# Refining an antibody Fv against an ACT domain-containing protein

The target is an ACT domain-containing protein from unclassified Chloroflexota.

Target sequence: MAEVDDWITVAIIPPWGPNTIQRLWSKLNDAGIESSTYLDQETGRVLLRVHASEVRRAQEIAAQVGP

Starting Fv, numbered sequentially along each chain: VH: EVQLVESGGGLVQPGGSLRLSCAASGFTVSRYIVHWVRQAPGKGLEWVGLINPRRDRRIYDPKFQDRATISADNSKNTAYLQMNSLRAEDTAVYYCARDGFIGIGYWGQGTLVTVSS VL: DIQMTQSPSSLSASVGDRVTITCRASRDISNYLNWYQQKPGKAPKVLIYYARYLMEGVPSRFSGSGSGTDYTLTISSLQPEDFATYYCLQSKSNPLTFGQGTKVEIK

All structures and binding outcomes here are predicted from modeled complexes, and none is measured.

## The VL loops and their VH partners

Trial 1 makes the replacements VL Y50D+Y53L. VL Y50 rests against target L39 and V46, and VL Y53 against target I13 and P18. The variant ranks far lower than the parent sequence, the best design so far, and yields no reliable complex. A carboxylate may suit this nonpolar surface poorly, although the two replacements are not tested separately.

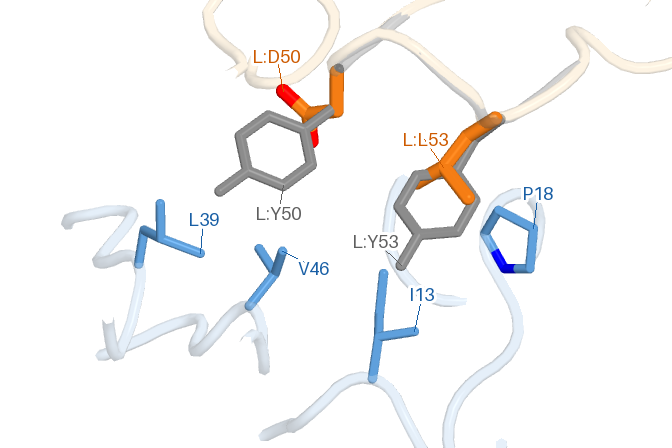
VL Y50D+Y53L is overlaid on the parent pose near target I13, P18, L39 and V46, with old side chains gray, new ones orange and target residues blue. Dashes in these pictures mark polar contacts in a single prediction; only those that persist from model to model count as bonds in the text.

Trial 2 tests VL L54V+E56A. The leucine only grazes target N19, while the glutamate touches N19, hydrogen-bonds to it through its own backbone and forms a salt bridge with target R23. The pair is expected to hurt greatly. The binding geometry is uncertain, but alanine's inability to pair with a charge offers one explanation.

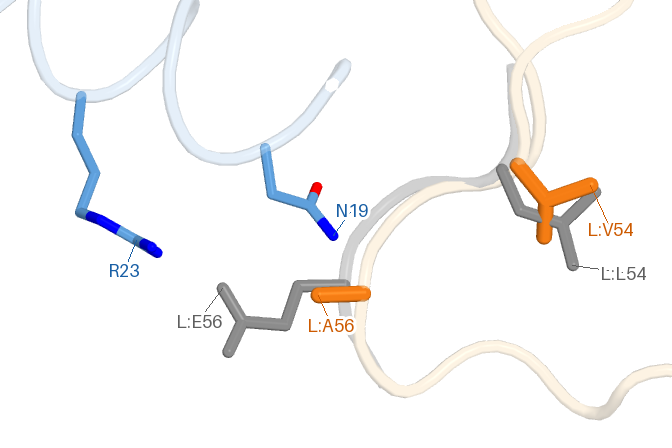
VL L54V+E56A is overlaid on the parent pose beside target N19 and R23.

In trial 3, VH R55M + VL Y32L replaces an arginine paired with target E34 and a tyrosine at the fringe of target T37 and L39. This design ranks lower and cannot be placed with confidence. Losing the salt bridge plausibly contributes.

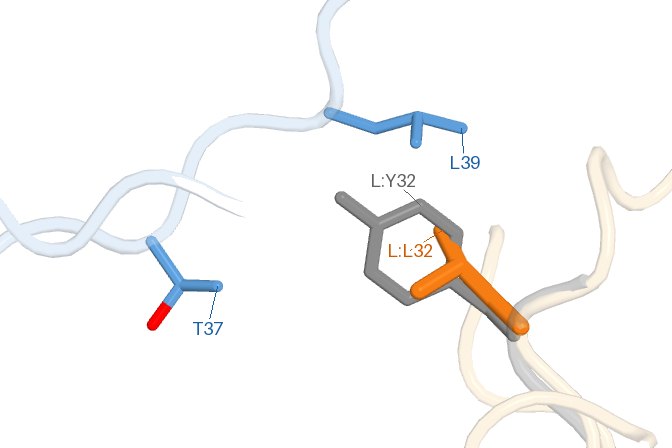
VL Y32L is overlaid on the parent pose near target T37 and L39.

Trial 4 combines VH F101V + VL Y49R. The phenylalanine sits among target I21, W25, T37 and V46, and the tyrosine lies against target P18 and hydrogen-bonds to its backbone. The result ranks much lower, with no dependable pose. Valine is probably too small to cover the same hydrophobic patch as the ring.

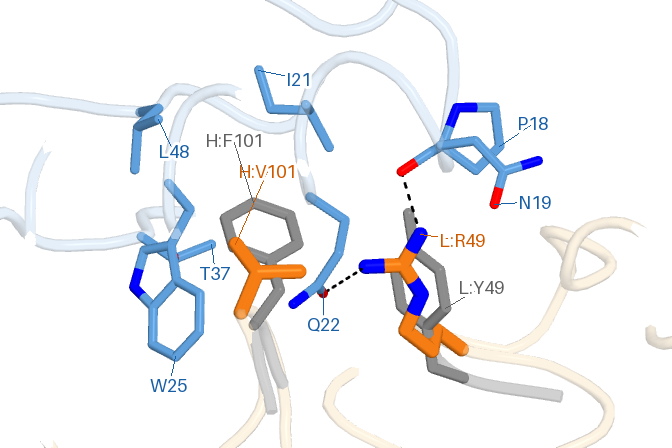
VH F101V + VL Y49R appears with target P18, I21, W25 and T37.

## The target surface from W25 to E34

Trial 5 introduces VH Y32N+R55N. VH Y32 contacts target W25, N29 and D30 and hydrogen-bonds to D30 and the S26 backbone, while VH R55 pairs with target E34. These replacements are expected to hurt severely, and the complex is poorly defined. Short, neutral asparagines seem unlikely to reproduce either the ring's packing or the salt bridge.

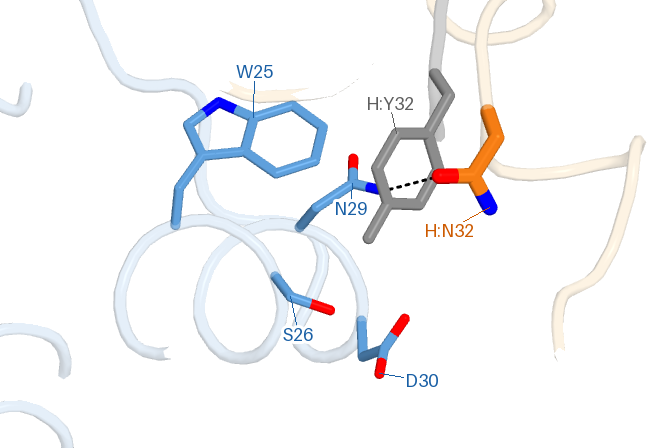
VH Y32N appears with target W25, S26, N29 and D30.

Trial 6 makes VH R31N+R54F. VH R31 touches target N29, D30 and G32 and hydrogen-bonds to the D30 backbone. VH R54 bonds to the target G32 backbone and touches E34. The variant ranks higher and becomes the parent sequence.

VH N31 now hydrogen-bonds to the backbones of both target N29 and D30, and VH F54 spreads across target G32, I33 and E34. A compact amide and a flat ring may fit this stretch more closely than two flexible arginines. Elsewhere, VH D99 gains contact with target W25, while VL Y49 loses its hydrogen bond to target P18.

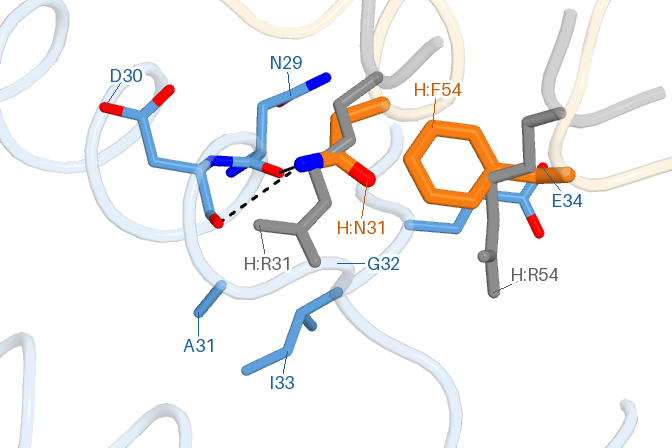
VH R31N+R54F is shown along target N29 through E34.

Trial 7 tests VH Y32V+F101I. The tyrosine still packs and hydrogen-bonds along the target's W25 helix, and the phenylalanine meets a broad patch including target I21, W25, T37 and V46. The design ranks far lower and has no trustworthy pose. Hydrophobicity alone appears insufficient at one or both positions.

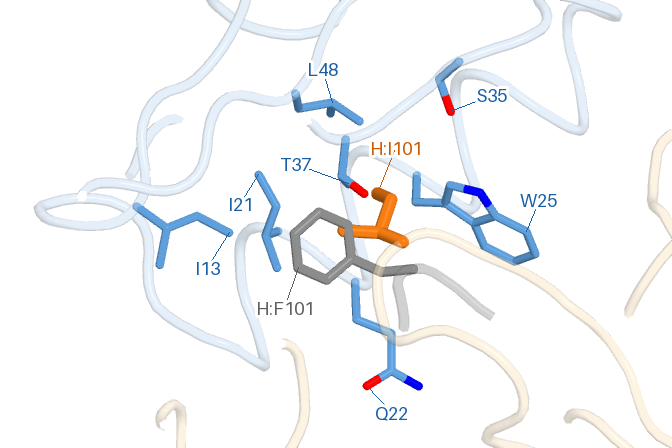
VH F101I is shown among target I13, I21, W25, T37 and L48.

Trial 8, VH Y32V + VL S30R, replaces the same tyrosine along with a serine whose backbone bonds to target Q41. It is expected to hurt substantially, and its contacts cannot be assigned. The valine shared with trial 7 is the likelier cause, though it is not tested alone.

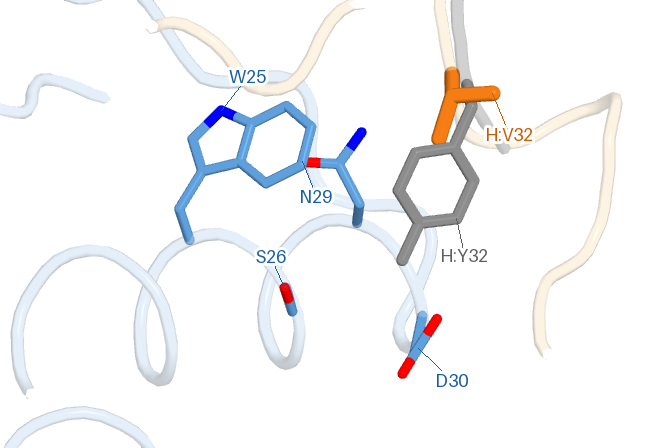
VH Y32V is overlaid on the parent pose near target W25, S26, N29 and D30.

Trial 9 makes VH F54L + VL Y32E+Y50Q. VH F54 covers target G32 to E34, VL Y32 touches target L39 and bonds to its backbone, and VL Y50 meets target T37 and V46. The variant ranks much lower, with an uncertain pose. Removing three rings probably sacrifices too much packing.

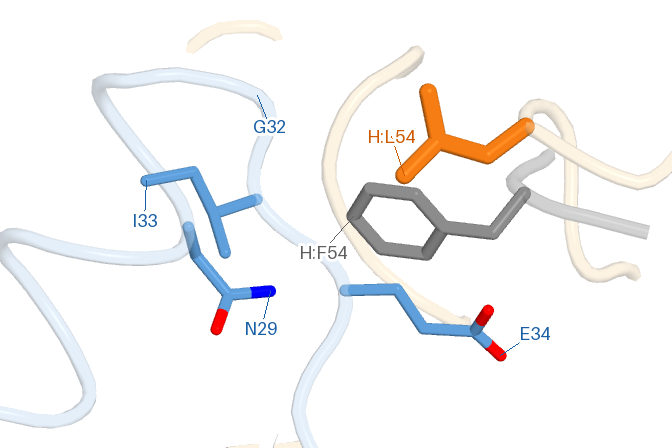
VH F54L is overlaid on the parent pose beside target G32, I33 and E34.

In trial 10, VH Y32R + VL R52D alters the tyrosine on the target helix and an arginine bonded to the target G44 backbone. The combination is expected to hurt badly, and no convincing complex emerges. Arginine could in principle pair with target D30, but it may be a poor substitute for a ring against W25.

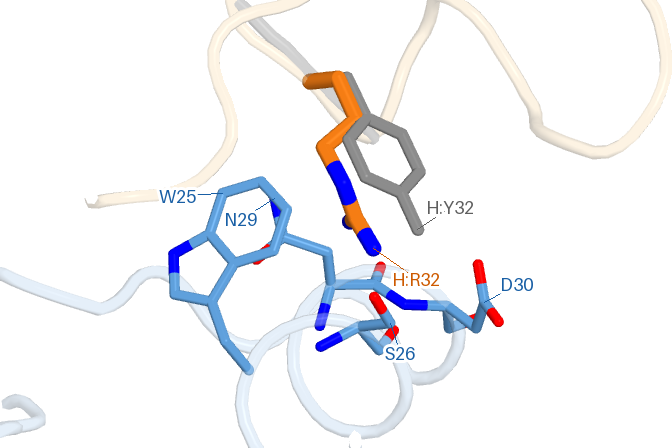
VH Y32R is overlaid on the parent pose near target W25, S26, N29 and D30.

Trial 11 tests VH F54Y+R98L+G100D. Besides the ring over target G32 to E34, it changes two residues that lightly brush target W25. The design ranks far lower and lacks a reliable pose. The slight contacts do not explain this, although replacing glycine and arginine could reshape the loop carrying VH F101.

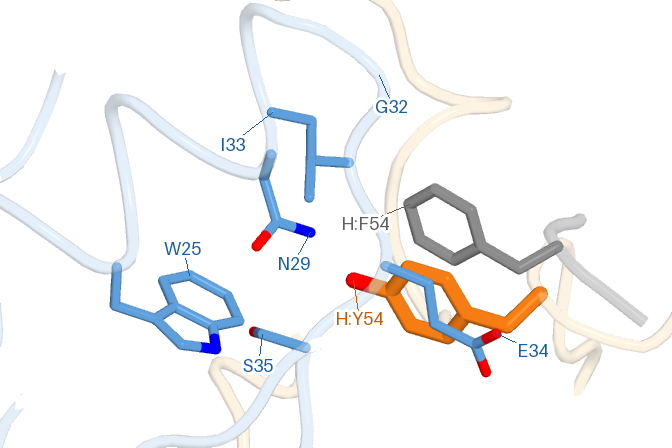
VH F54Y is overlaid on the parent pose beside target G32, I33 and E34.

Trial 12, VH Y32F + VL L54P, removes the hydroxyl from the tyrosine bonded to target S26 and D30 and replaces a leucine grazing target P18. This is expected to hurt greatly, and the geometry is unresolved. Lost hydrogen bonds, a loop distorted by proline, or both could be responsible.

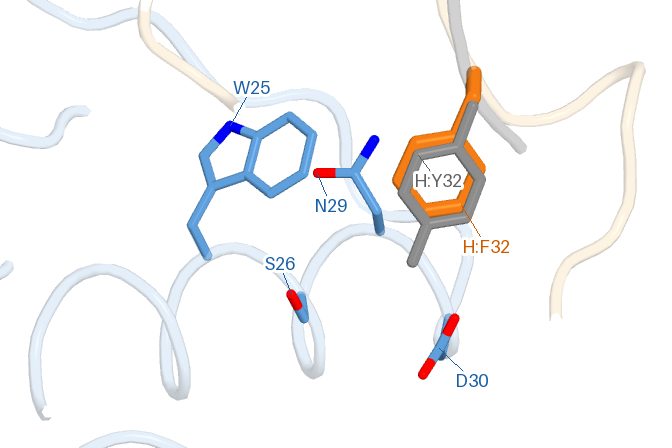
VH Y32F is overlaid on the parent pose near target W25, S26, N29 and D30.

## The target surface around P18, L39 and V46

Trial 13 introduces VL S30Q+Y50H+R52H. The serine's backbone bonds to target Q41, the tyrosine touches target T37 and V46, and the arginine bonds to the target G44 backbone. The variant ranks about level, so the parent sequence stays. VL Q30 adds packing against target Q41 and VL H50 meets target L39, but VL H52 finds no lasting partner. Gains and losses appear to cancel.

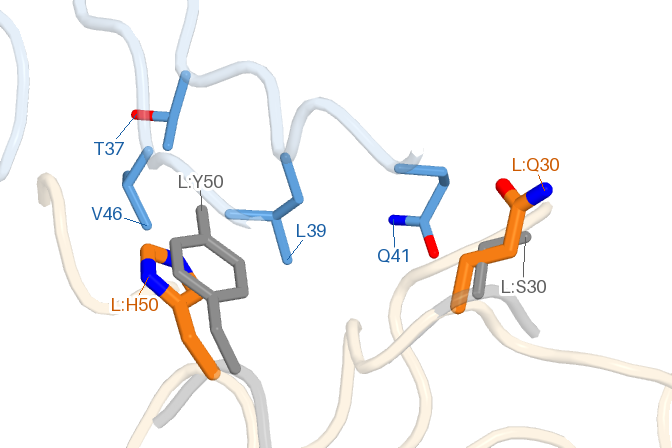
VL S30Q+Y50H appears with target T37, L39, Q41 and V46.

Trial 14 makes VL N31Y+Y53L, where the asparagine contacts target L39 and the tyrosine target V46. The pair is expected to help and is carried forward. VL L53 settles against target P18, while VL Y31 only skims target L39. VL Y49 regains its bond to the target P18 backbone and joins VL M55 against target Q22, although hydrogen bonds to target L39 and Q41 disappear.

A closer fit around target P18 and Q22 may explain the gain. Since VL Y53L is acceptable here, VL Y50D becomes the stronger suspect in trial 1.

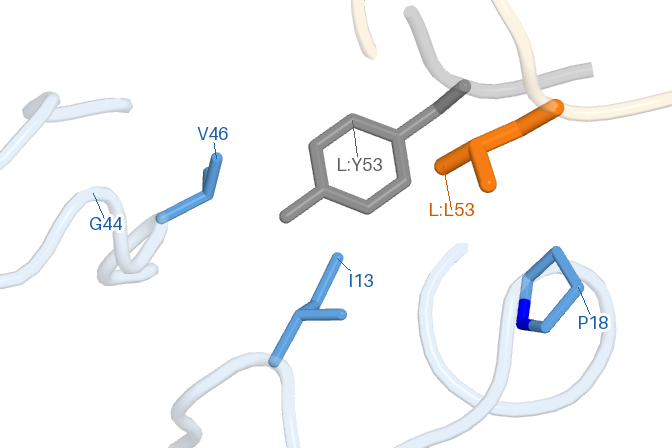
VL Y53L appears with target I13, P18, G44 and V46.

## The two flanks, near target E34 and Q22

Trial 15 tests VH R55H + VL Y49F+L54I. The arginine forms a salt bridge with target E34, the tyrosine packs and hydrogen-bonds at target P18 and Q22, and the leucine brushes target P18 and N19. The design ranks far lower.

The pose shifts, leaving VH H55 with a hydrogen bond to target E34, VL F49 scarcely reaching target P18 and VL I54 without steady contact. Losing the salt bridge together with the contacts at target Q22 is a plausible cause.

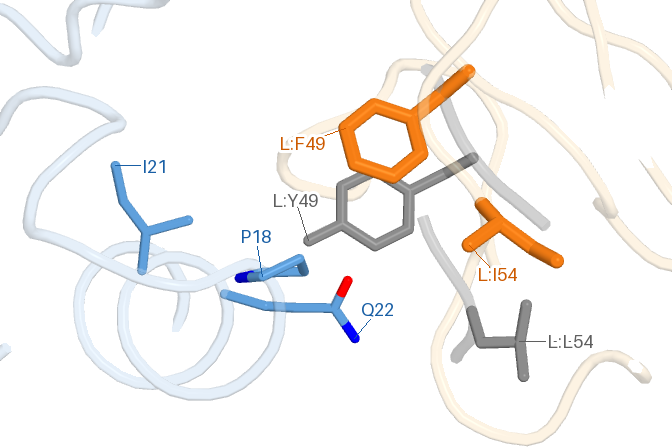
VL Y49F+L54I appears with target P18, I21 and Q22.

Trial 16, VH N31R+F54R, restores the starting arginines in place of the amide bonded to target N29 and D30 and the ring over target G32 to E34. The reversal is expected to hurt sharply and gives no dependable complex. It supports the value of the trial 6 pair without showing which member matters more.

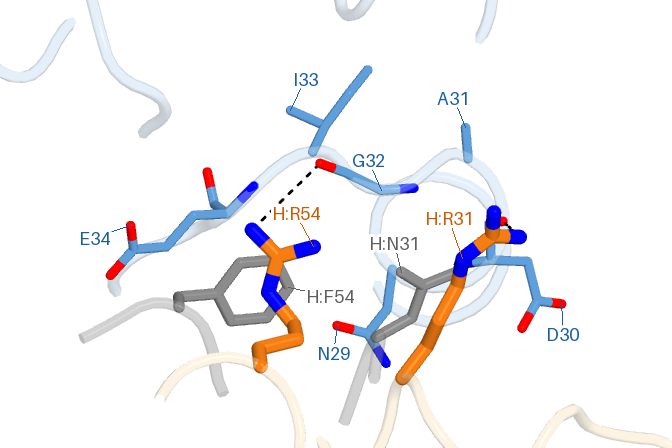
VH N31R+F54R is shown along target N29 through E34.

Trial 17 makes VH I102V + VL Y49K+L53M. The isoleucine touches target T37, the tyrosine target P18 and Q22, and the leucine target P18. The variant ranks higher, and all three replacements are kept.

VH V102 and VL K49 make only marginal contact, while VL M53 reaches target V46. VL Y50 and the VH F101 backbone gain hydrogen bonds to target T37, and VL Y31 now meets target Q41. The benefit may therefore be indirect, arising from better seating along the target's T37 strand.

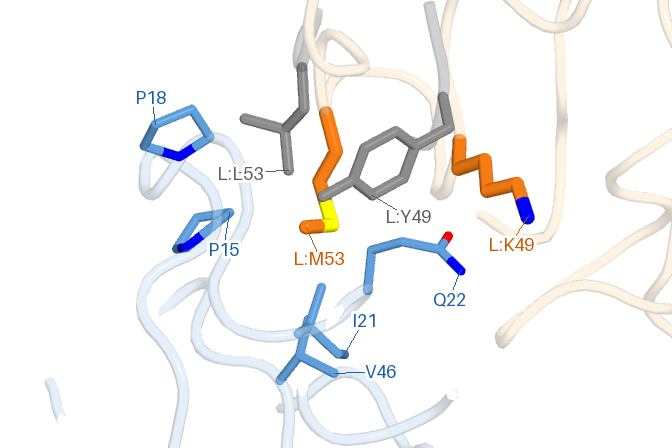
VL Y49K+L53M appears with target P15, P18, I21, Q22 and V46.

## The whole interface

The best design carries VH R31N+R54F+I102V and VL N31Y+Y49K+Y53M. It ranks far higher than the start, and its interface is predicted with confidence.

Final sequence: VH: EVQLVESGGGLVQPGGSLRLSCAASGFTVSNYIVHWVRQAPGKGLEWVGLINPFRDRRIYDPKFQDRATISADNSKNTAYLQMNSLRAEDTAVYYCARDGFVGIGYWGQGTLVTVSS VL: DIQMTQSPSSLSASVGDRVTITCRASRDISYYLNWYQQKPGKAPKVLIKYARMLMEGVPSRFSGSGSGTDYTLTISSLQPEDFATYYCLQSKSNPLTFGQGTKVEIK

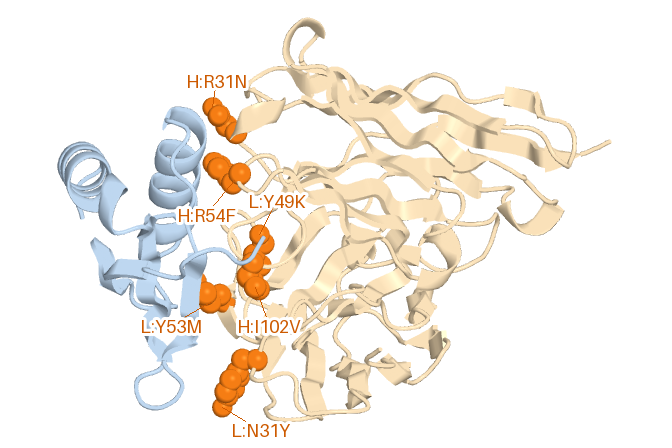
The final complex shows the target in pale blue, the binder in pale orange and side chains that differ from the start as orange spheres.

The predictions favor two aromatic anchors around target W25: phenylalanine at VH 101, which also covers target I21 and T37, and tyrosine at VH 32, which hydrogen-bonds to target S26 and D30. Along target N29 to E34, they favor a small amide at VH 31 together with phenylalanine at VH 54. Arginine at VH 55 supplies salt bridges to target E3 and E34.

On the VL side, the preferred design has tyrosines at 31 and 50 against target L39, with VL Y50 also bonding to target T37, and a flexible nonpolar side chain at 53. VL E56 remains against target N19, while VL 49 need not be aromatic.

Because every trial combines replacements, the cautions about single positions are inferences. The predictions disfavor shrinking the VH anchors, returning arginines to VH 31 and 54, removing the charge at VH 55, and placing acidic side chains against the target's L39 and V46 patch.